# Designing a minibinder against a YgjP-like metallopeptidase domain

A histidine on a loop, close to two more on a helix, marked one end of this site on a YgjP-like metallopeptidase domain-containing protein from Chloroflexota. The site also took in an exposed strand edge and a stretch rich in lysine and arginine. None of the binders was made or assayed, so all structures and outcomes are computed.

Target: MINKIALLDLIGLTNDESELFNVRHSLKASRLIINSSPQNGLEIVLPRHYDDLWVKNIVVSRRSWIKARIGKHMIERTKIKPCVIHLEAIEFKRLVHYQYGEGQIKVKDTGEKIIVSGDISDDYKVLESLQCWLQDISLRHLVPIVEKASKRHGFSVNKTRVRFLKTIWGSCSINRNISLNRNLLFFPGEIVDYVIHHELTHLKVMDHSETFWRELRKIFPDAQLMRLQLRNLEKIRVPLWAAF

Starting binder, 73 residues: MDVRVAYRPIDNGIEAIFLREDNSRVRVIIHGDEDVEITVEDAVDLLEDELEFLIEDGLLPSGVRRYVFERLD

Predicted structure:
């Protein structure tokens, strides 16, 4: 099975460039697909059935184009540093100021603005620092919401984590562990509540059957409306600086 | 020495089996969104979290081993 490592040597990417190169296997794809975006970089989607040499030949024939697209995405990412951060779920809005200095990058919330200070010459390190800050504020706000909803409805959660997830807003494991997307705070609070109640309902029903939806509606009657609103907002509410 | 863990997609999620040293099995199922396939990167991240939880809960041994996740099918 071809993976990212098998193709990297054929293209000749730097370590930084390789973070923007991905390989995914799809049971639904009927042919090789190349996707390209600033948030996901360059992605090769392999169909269910393929020949290894055929894939390698395509990648080699396109390697200059692949490198050029990755380079463009790297540049696009350097232009996405926020001027304002708006976390609607918690009514949090701050202007962002960048202060050049020496030493480790620090992100400080003064209550009126966010100050990003230190050796901020490297845009990727600035974005990583902001993403770490977002991770921390999301953990602080999302975990208590899970705990409160869990207590109110009589659920027993083992562990709760907050992390970046590319395509899902939350997950629940058979071992009663819940993960939530760190980017949830960009949405209205009702949508955050919907996602959390959705994952809590998996503690009772581990699939998406009619039983699951019936149980979810008992504790969150507006579930269908919030699901539709999440679908409408998910591609526009999350700023690119937070989406990788 | 790396410990290799196979995982596979299932409807709305992923499934993995962790092997203990005595060859007994710890089965993990993680559900995501019904409309969205979990990416390889998300799957690895979620399985690494679950591994950490299993170790903390005493279901897998702690140590300096490195786990490597491989997608089946």
């Amino acid at each position: 099975m071809i993976n990212k490592i098998a193709l990297l040597d054929l293209i000749g990417l730097t370590n930084d460039e390789s973070e923007l190169f991905n390989v995914r296997h799809s049971l639904k794809a009927s042919r090789l697909i190349i996707n390209s975006s600033p948030q996901n970089g360059l992605e090769i989607v392999l169909p269910r059935h393929y020949d290894d040499l055929w894939v390698k030949n395509i990648v080699v024939s396109r390697r200059s184009w692949i490198k050029a697209r990755i380079g463009k995405h790297m540049i696009e990412r350097t232009k996405i540093k926020p001027c304002v951060i708006h976390l609607e779920a918690i009514e949090f809005k701050r202007l962002v100021h960048y202060q050049y200095g020496e030493g480790q990058i620090k992100v400080k919330d003064t209550g009126e603005k966010i100050i990003v200070s230190g050796d901020i010459s490297d845009d990727y390190k600035v974005l990583e620092s902001l993403q770490c800050w977002l991770q921390d504020i999301s953990l602080r706000h999302l975990v208590p919401i899970v705990e409160k909803a869990s207590k109110r409805h009589g659920f027993s959660v083992n562990k709760t984590r907050v992390r970046f997830l590319k395509t899902i807003w939350g997950s629940c494991s058979i071992n009663r562990n819940i993960s939530l997307n760190r980017n949830l705070l960009f949405f209205p609070g009702e949508i955050v509540d919907y996602v959390i109640h959705h994952e809590l309902t998996h503690l009772k029903v581990m699939d998406h059957s009619e039983t699951f939806w019936r149980e979810l509606r008992k504790i969150f009657p507006d579930a269908q409306l919030m699901r539709l609103q999440l679908r409408n907002l998910e591609k526009i509410r999350v700023p690119l600086w937070a989406a990788f | 020495m790396d410990v290799r863990v196979a995982y596979r997609p299932i409807d709305n999620g992923i499934e993995a089996i962790f092997l203990r040293e005595d060859n007994s099995r710890v089965r993990v199922i993680i559900h995501g969104d019904e409309d969205v396939e979990i990416t390889v990167e998300d799957a690895v991240d979620l399985l690494e979290d679950e591994l950490e939880f299993l170790i903390e809960d005493g279901l897998l041994p702690s140590g300096v081993r490195r786990y490597v996740f491989e997608r089946l099918d």

The binder's third strand paired with the target at C172 and I174. The following loop ran past the target's H208, R227 and T167, and the binder's first helix laid acidic side chains against the target's K159, R161, R163 and K166.

## E41->T/L46->K

Following E41->T/L46->K, the predicted complex was far less stable than the starting one. On the binder's helix, E41 had formed a salt bridge with the target's K166, and L46 had rested against its L165. The mutant had no reliable pose. Losing the bridge or placing lysine against a hydrophobic patch could each have been responsible.

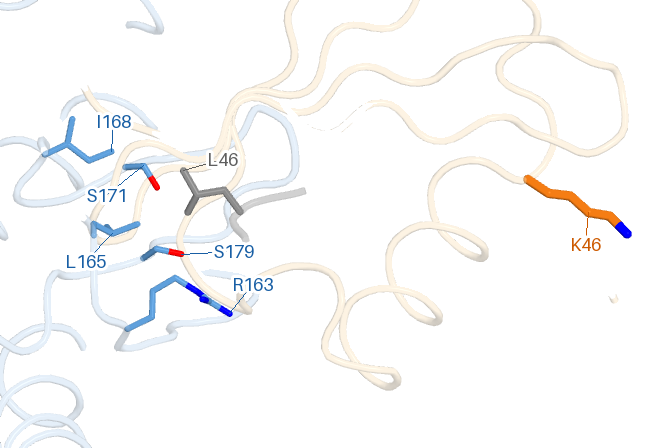
L46->K laid onto the earlier pose near the target's R163, L165 and I168, with the old side chain gray, the new one orange and target residues blue. The close-ups each come from a single predicted structure, whose polar contacts are dashed; some don't hold up in repeat predictions, and the text doesn't count them.

## E34->D

Within the binder, E34->D sharply decreased predicted affinity. This loop glutamate had lain against the target's H208 and formed a salt bridge with its R227. With aspartate, no dependable pose emerged. The shorter side chain may have held its charge where it could no longer be paired.

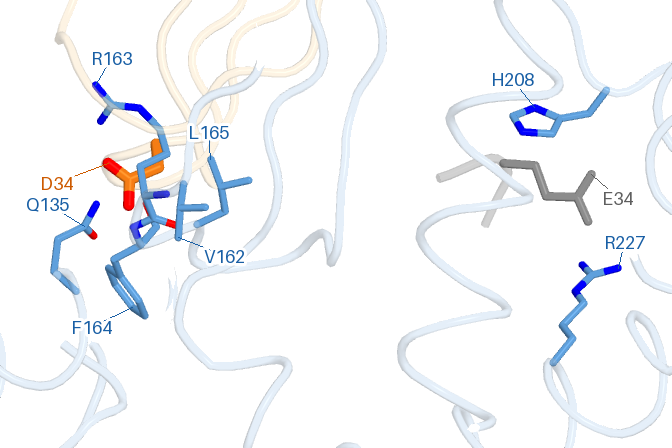
E34->D laid onto the earlier pose, with target residues including H208 and R227.

## E52->D

E52->D did essentially nothing to predicted binding, and the starting design stayed. The helix glutamate had formed a salt bridge with the target's R161, which aspartate only grazed. That bridge apparently contributed little.

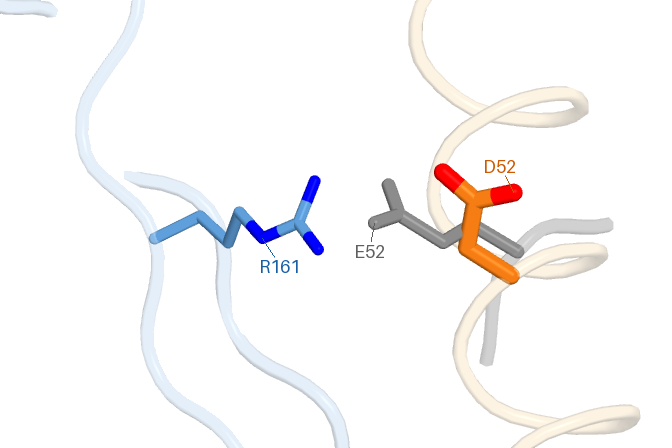
E52->D beside the target's R161.

## I29->L/L54->Y

The I29->L/L54->Y mutant's affinity was estimated to be lower than that of the starting design. On the binder's strand, L29 kept the backbone pairing and side-chain contact with the target's I174 and also reached its M206. On the helix, Y54 hydrogen-bonded to the target's N175, which leucine had only brushed. Binder D33 gained contact with the target's W169, while binder E37 lost its backbone hydrogen bond to T167. These contacts did not clearly explain the decline.

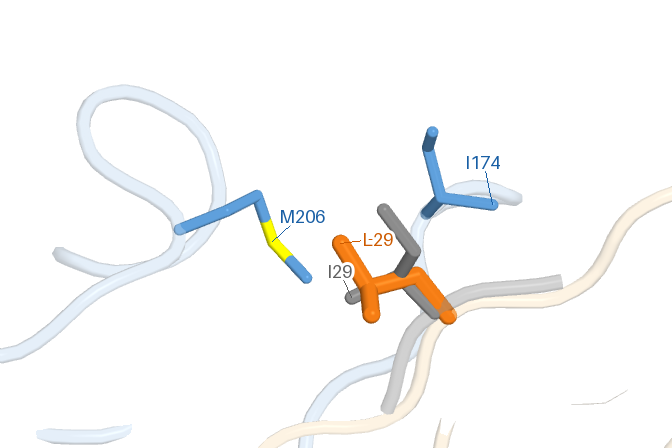
I29->L with the target's I174 and M206.

## E34->P/E56->Q

The predicted effect of E34->P/E56->Q was favorable for binding, and this mutant became the best design so far. Proline gave up the salt bridge with the target's R227 and nestled against its H198, H208 and W213. On the helix, Q56 lost glutamate's bridge to the target's K159.

A compact, uncharged ring plausibly suited these aromatic neighbors better than either acid, and may have stiffened the loop. Neither swap was tried alone, however.

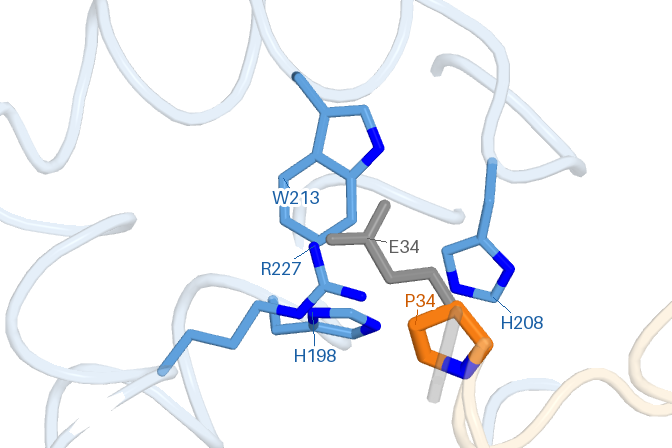
E34->P among the target's H198, H208, W213 and R227.

## L46->F/E50->R/E52->M/D73->N

Following L46->F/E50->R/E52->M/D73->N, the modelled complex was much less stable than the best design so far, and its pose was uncertain. Binder L46 had contacted the target's L165 and S171, E50 had hydrogen-bonded to its S173, N175 and N177, and E52 had paired with its R161. The terminal D73 had hardly touched the target. Extra bulk at 46 and charge reversal at 50 were plausible causes, though neither was isolated.

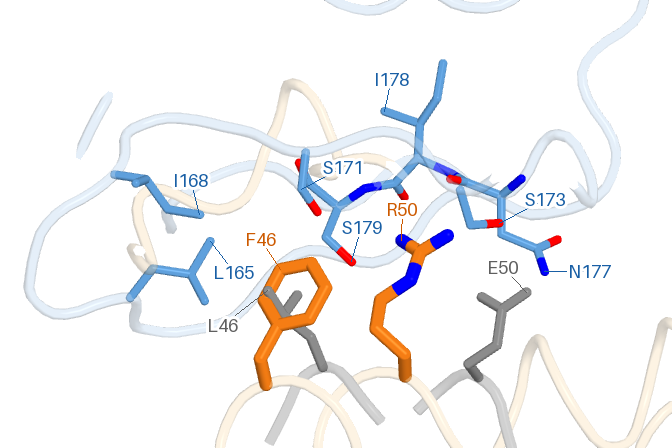
L46->F/E50->R laid onto the earlier pose, near the target's L165, S171, S173 and N177.

## H31->Q

Within the binder, H31->Q increased predicted affinity and was carried forward. Like histidine, glutamine paired its backbone with the target's C172, lay against H202 and M206, and hydrogen-bonded to the M206 backbone. It also added a hydrogen bond to the target's H208, probably because a flexible amide could find partners that a rigid ring could not.

Nearby, binder I29 reached the target's M206, and binder D33 bonded to the W169 backbone while approaching the like-charged E199. Binder D35 lost a salt bridge to the target's R231.

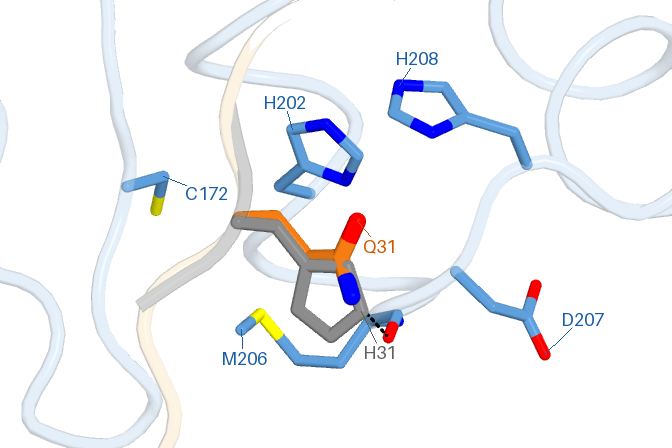
H31->Q with the target's C172, H202, M206 and H208.

## R27->Y/D57->W

R27->Y/D57->W greatly reduced predicted binding relative to the best design so far, leaving no trustworthy pose. On the binder's strand, R27 had only skimmed the target's I174 and N175. On the helix, D57 had hydrogen-bonded to the target's N158 and formed a salt bridge with K159. Tryptophan could not replace that charge, although the tyrosine may also have mattered.

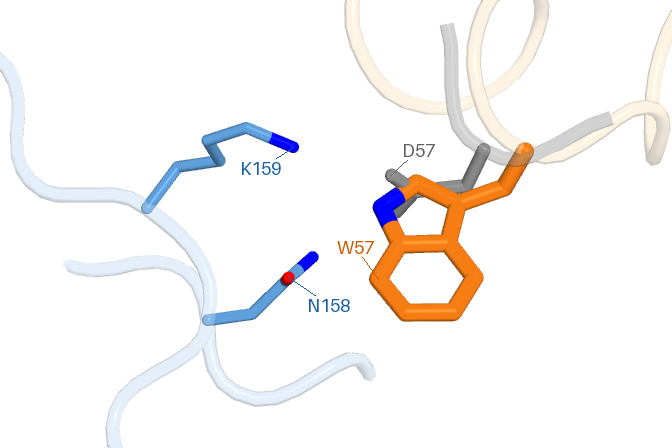
D57->W laid onto the earlier pose beside the target's N158 and K159.

## I30->Y

The I30->Y mutant's affinity was estimated to be far below that of the best design so far. Isoleucine had sat against the target's S173, whereas tyrosine lay against its I168 and S171 in a shifted pose. The strand pairing slipped by two residues: binder R27 took over the target's I174, and binder I29 moved to C172. The ring was probably too large for the original space.

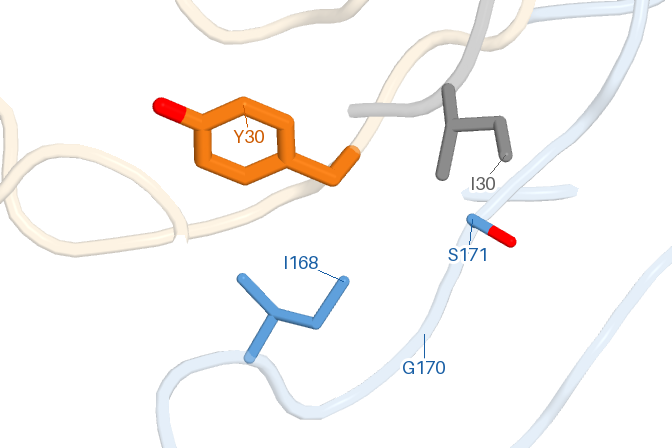
I30->Y, with the old binder laid onto the new pose, near the target's I168, G170 and S171.

## V36->T

V36->T was computed to be neutral for binding and was not kept. Both side chains touched the target's T167 from the binder's loop, although binder D42 lost a hydrogen bond to that threonine. Their similar branched shapes likely made them interchangeable.

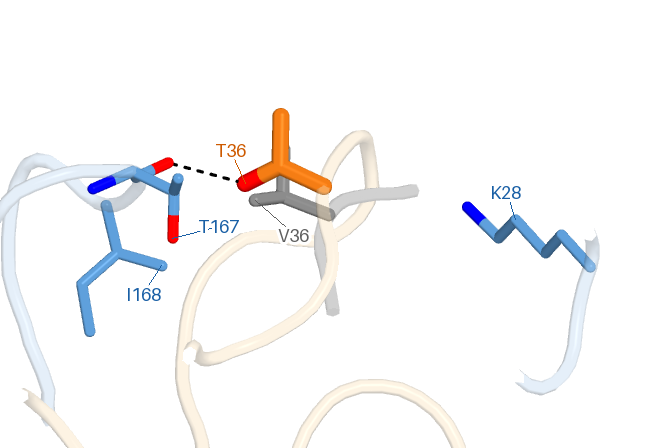
V36->T, with the old binder laid onto the new pose, near the target's T167 and I168.

## N12->S/D35->G/T39->S/L60->M

Following N12->S/D35->G/T39->S/L60->M, the predicted complex was more stable, and all four loop swaps entered the best design so far. S39 kept threonine's contact with the target's T167 and added a backbone hydrogen bond to it. S12 lost asparagine's hydrogen bond to the target's H208, G35 lost aspartate's salt bridge with R227, and position 60 stayed off the interface. Binder D33 gained contact with the target's W169.

Smaller side chains may have let the loop settle more closely, but no single swap could be credited.

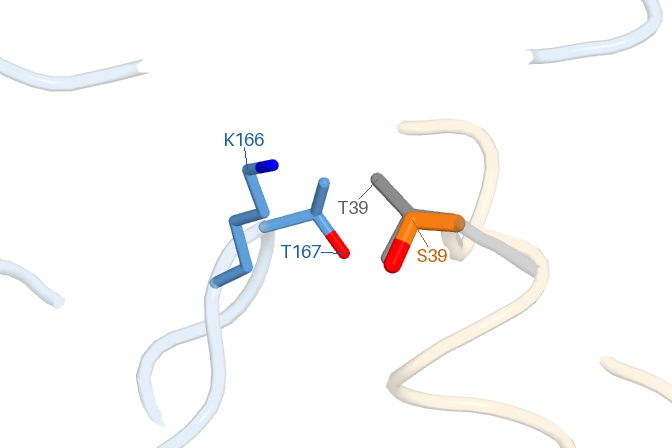
T39->S, with the old binder laid onto the new pose, beside the target's K166 and T167.

## I38->R

Within the binder, I38->R greatly decreased predicted affinity. Isoleucine had made a hydrophobic contact with the target's I168, while arginine merely grazed its R24 and T167. Binder D33 also lost its hold on the target's I168 and W169. A long, charged side chain apparently unsettled the surrounding loop as well as its own contact.

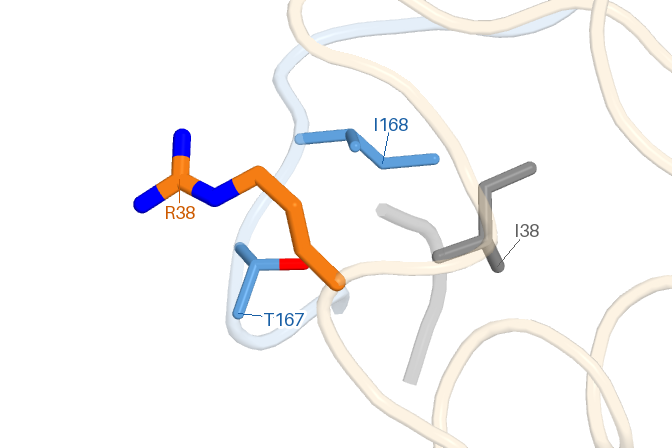
I38->R near the target's T167 and I168.

## V28->I/I30->L/D33->E/L54->M

V28->I/I30->L/D33->E/L54->M reduced predicted binding relative to the best design so far. Binder positions 28 and 54 remained marginal, and L30 still met the target's S173. E33 kept aspartate's contacts with the target's I168 and W169, but lay near its E234 instead of E199. Binder S12 gained a hydrogen bond to the target's H208. The contacts offered no clear reason for the loss.

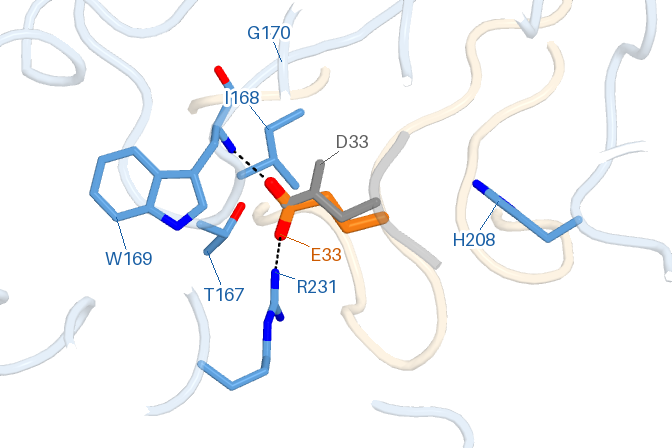
D33->E with target residues including I168, W169 and H208.

## I30->Y

Made again, now on the updated binder, I30->Y gave an estimated affinity far below that of the best design so far. This time tyrosine stayed against the target's S173. Binder Q31 lost its hydrogen bond to the target's H208, and binder D33 and L46 lost touch with W169 and S171 respectively, although binder D49 gained contact with R163. Both results suggested that a bulky ring here displaced its neighbors.

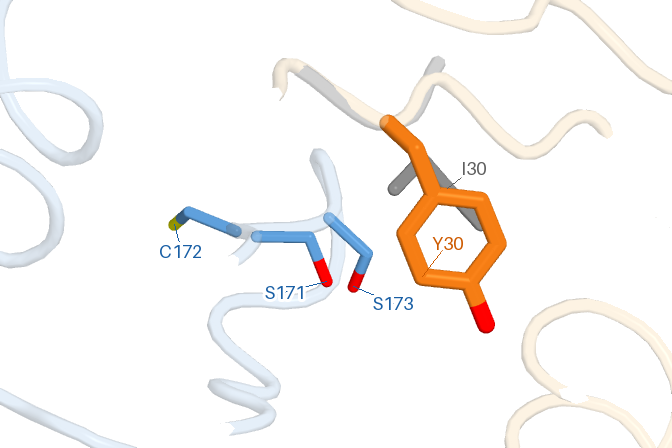
I30->Y beside the target's S171, C172 and S173.

## I29->E/Q31->V/E37->K/E50->D

The computed effect of I29->E/Q31->V/E37->K/E50->D was strongly unfavorable for binding. Binder positions 29 and 31 lost their backbone pairing with the target's I174 and C172, and E29 only brushed the target's R31. V31, K37 and D50 made no lasting contact, so the hydrogen bonds from binder E50 to the target's S173, N175 and N177 vanished too. The central interface had come apart, but the blame could not be assigned to one swap.

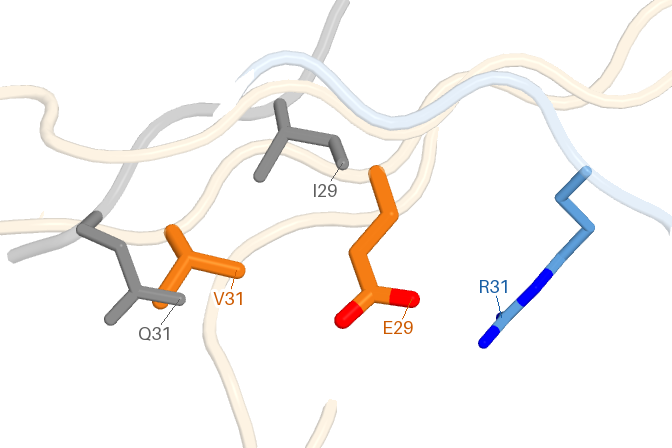
Q31->V/I29->E, with the old binder laid onto the new pose and the target's R31 drawn.

## Q56->D

Following Q56->D, the modelled complex was about as stable as the best design so far, and glutamine stayed. Both side chains only skimmed the target's K159. Aspartate restored a negative charge on the helix but was perhaps too short to form glutamate's original bridge.

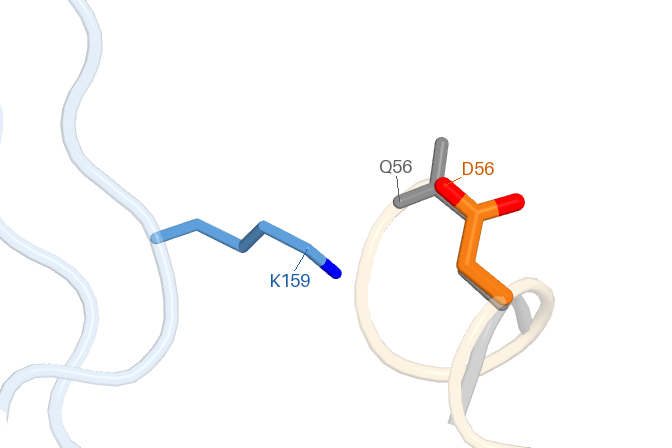
Q56->D beside the target's K159.

## R27->L/E37->K

Within the binder, R27->L/E37->K decreased predicted affinity. Binder R27 had lain lightly against the target's I174 and N175, whereas L27 paired its backbone with the target's I34 and touched W65, outside the original site. K37 lost glutamate's slight contact with the target's T167, and binder D49 no longer leaned on R161. The new contacts may have reflected a competing placement, though the two swaps were not separated.

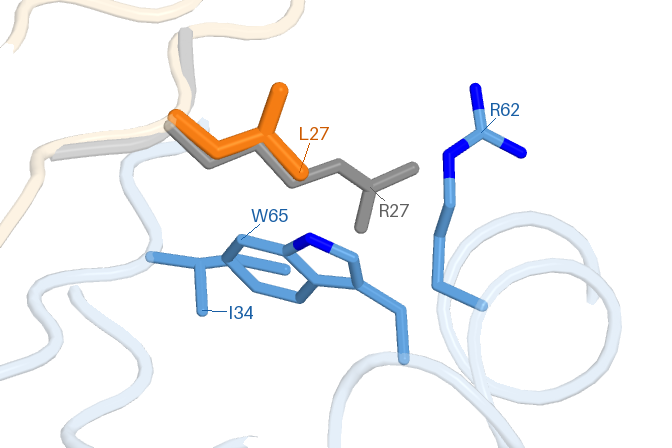
R27->L, with the old binder laid onto the new pose, near the target's I34, R62 and W65.

## What the target wants from a binder

The best design overall carried N12->S/H31->Q/E34->P/D35->G/T39->S/E56->Q/L60->M. It was predicted to bind far better than the start, with a confidently modelled interface.

Final binder: MDVRVAYRPIDSGIEAIFLREDNSRVRVIIQGDPGVEISVEDAVDLLEDELEFLIQDGLMPSGVRRYVFERLD

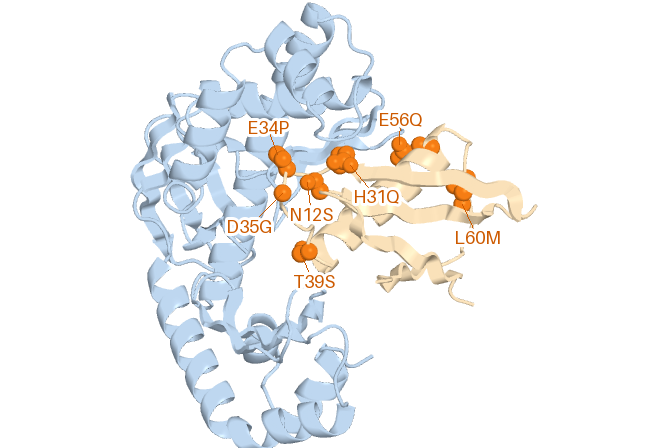
The final complex, with the target pale blue, the binder pale orange and the side chains that differ from the start as orange spheres.

The predictions favored a binder strand paired with the target's C172 and I174, with isoleucines at 29 and 30 and a flexible amide at 31 reaching the target's H208. In the binder's loop, they favored a hydrophobic residue at 38 against the target's I168. Proline at 34 against the target's aromatic rings, and small residues at 35 and 39, were favored only as parts of combined swaps.

On the binder's helix, the preferred design kept L46 against the target's L165 and E50 bonded to its S173, N175 and N177. Binder E41, D45, D49 and D57 met the target's lysines and arginines, while positions 52 and 56, like 36 in the loop, tolerated modest changes.

The clearest things to avoid were tyrosine at 30, aspartate at 34 and arginine at 38, each predicted to be very costly alone. Combined swaps that put positive charge or bulk on the helix's binding face also fared poorly in the predictions.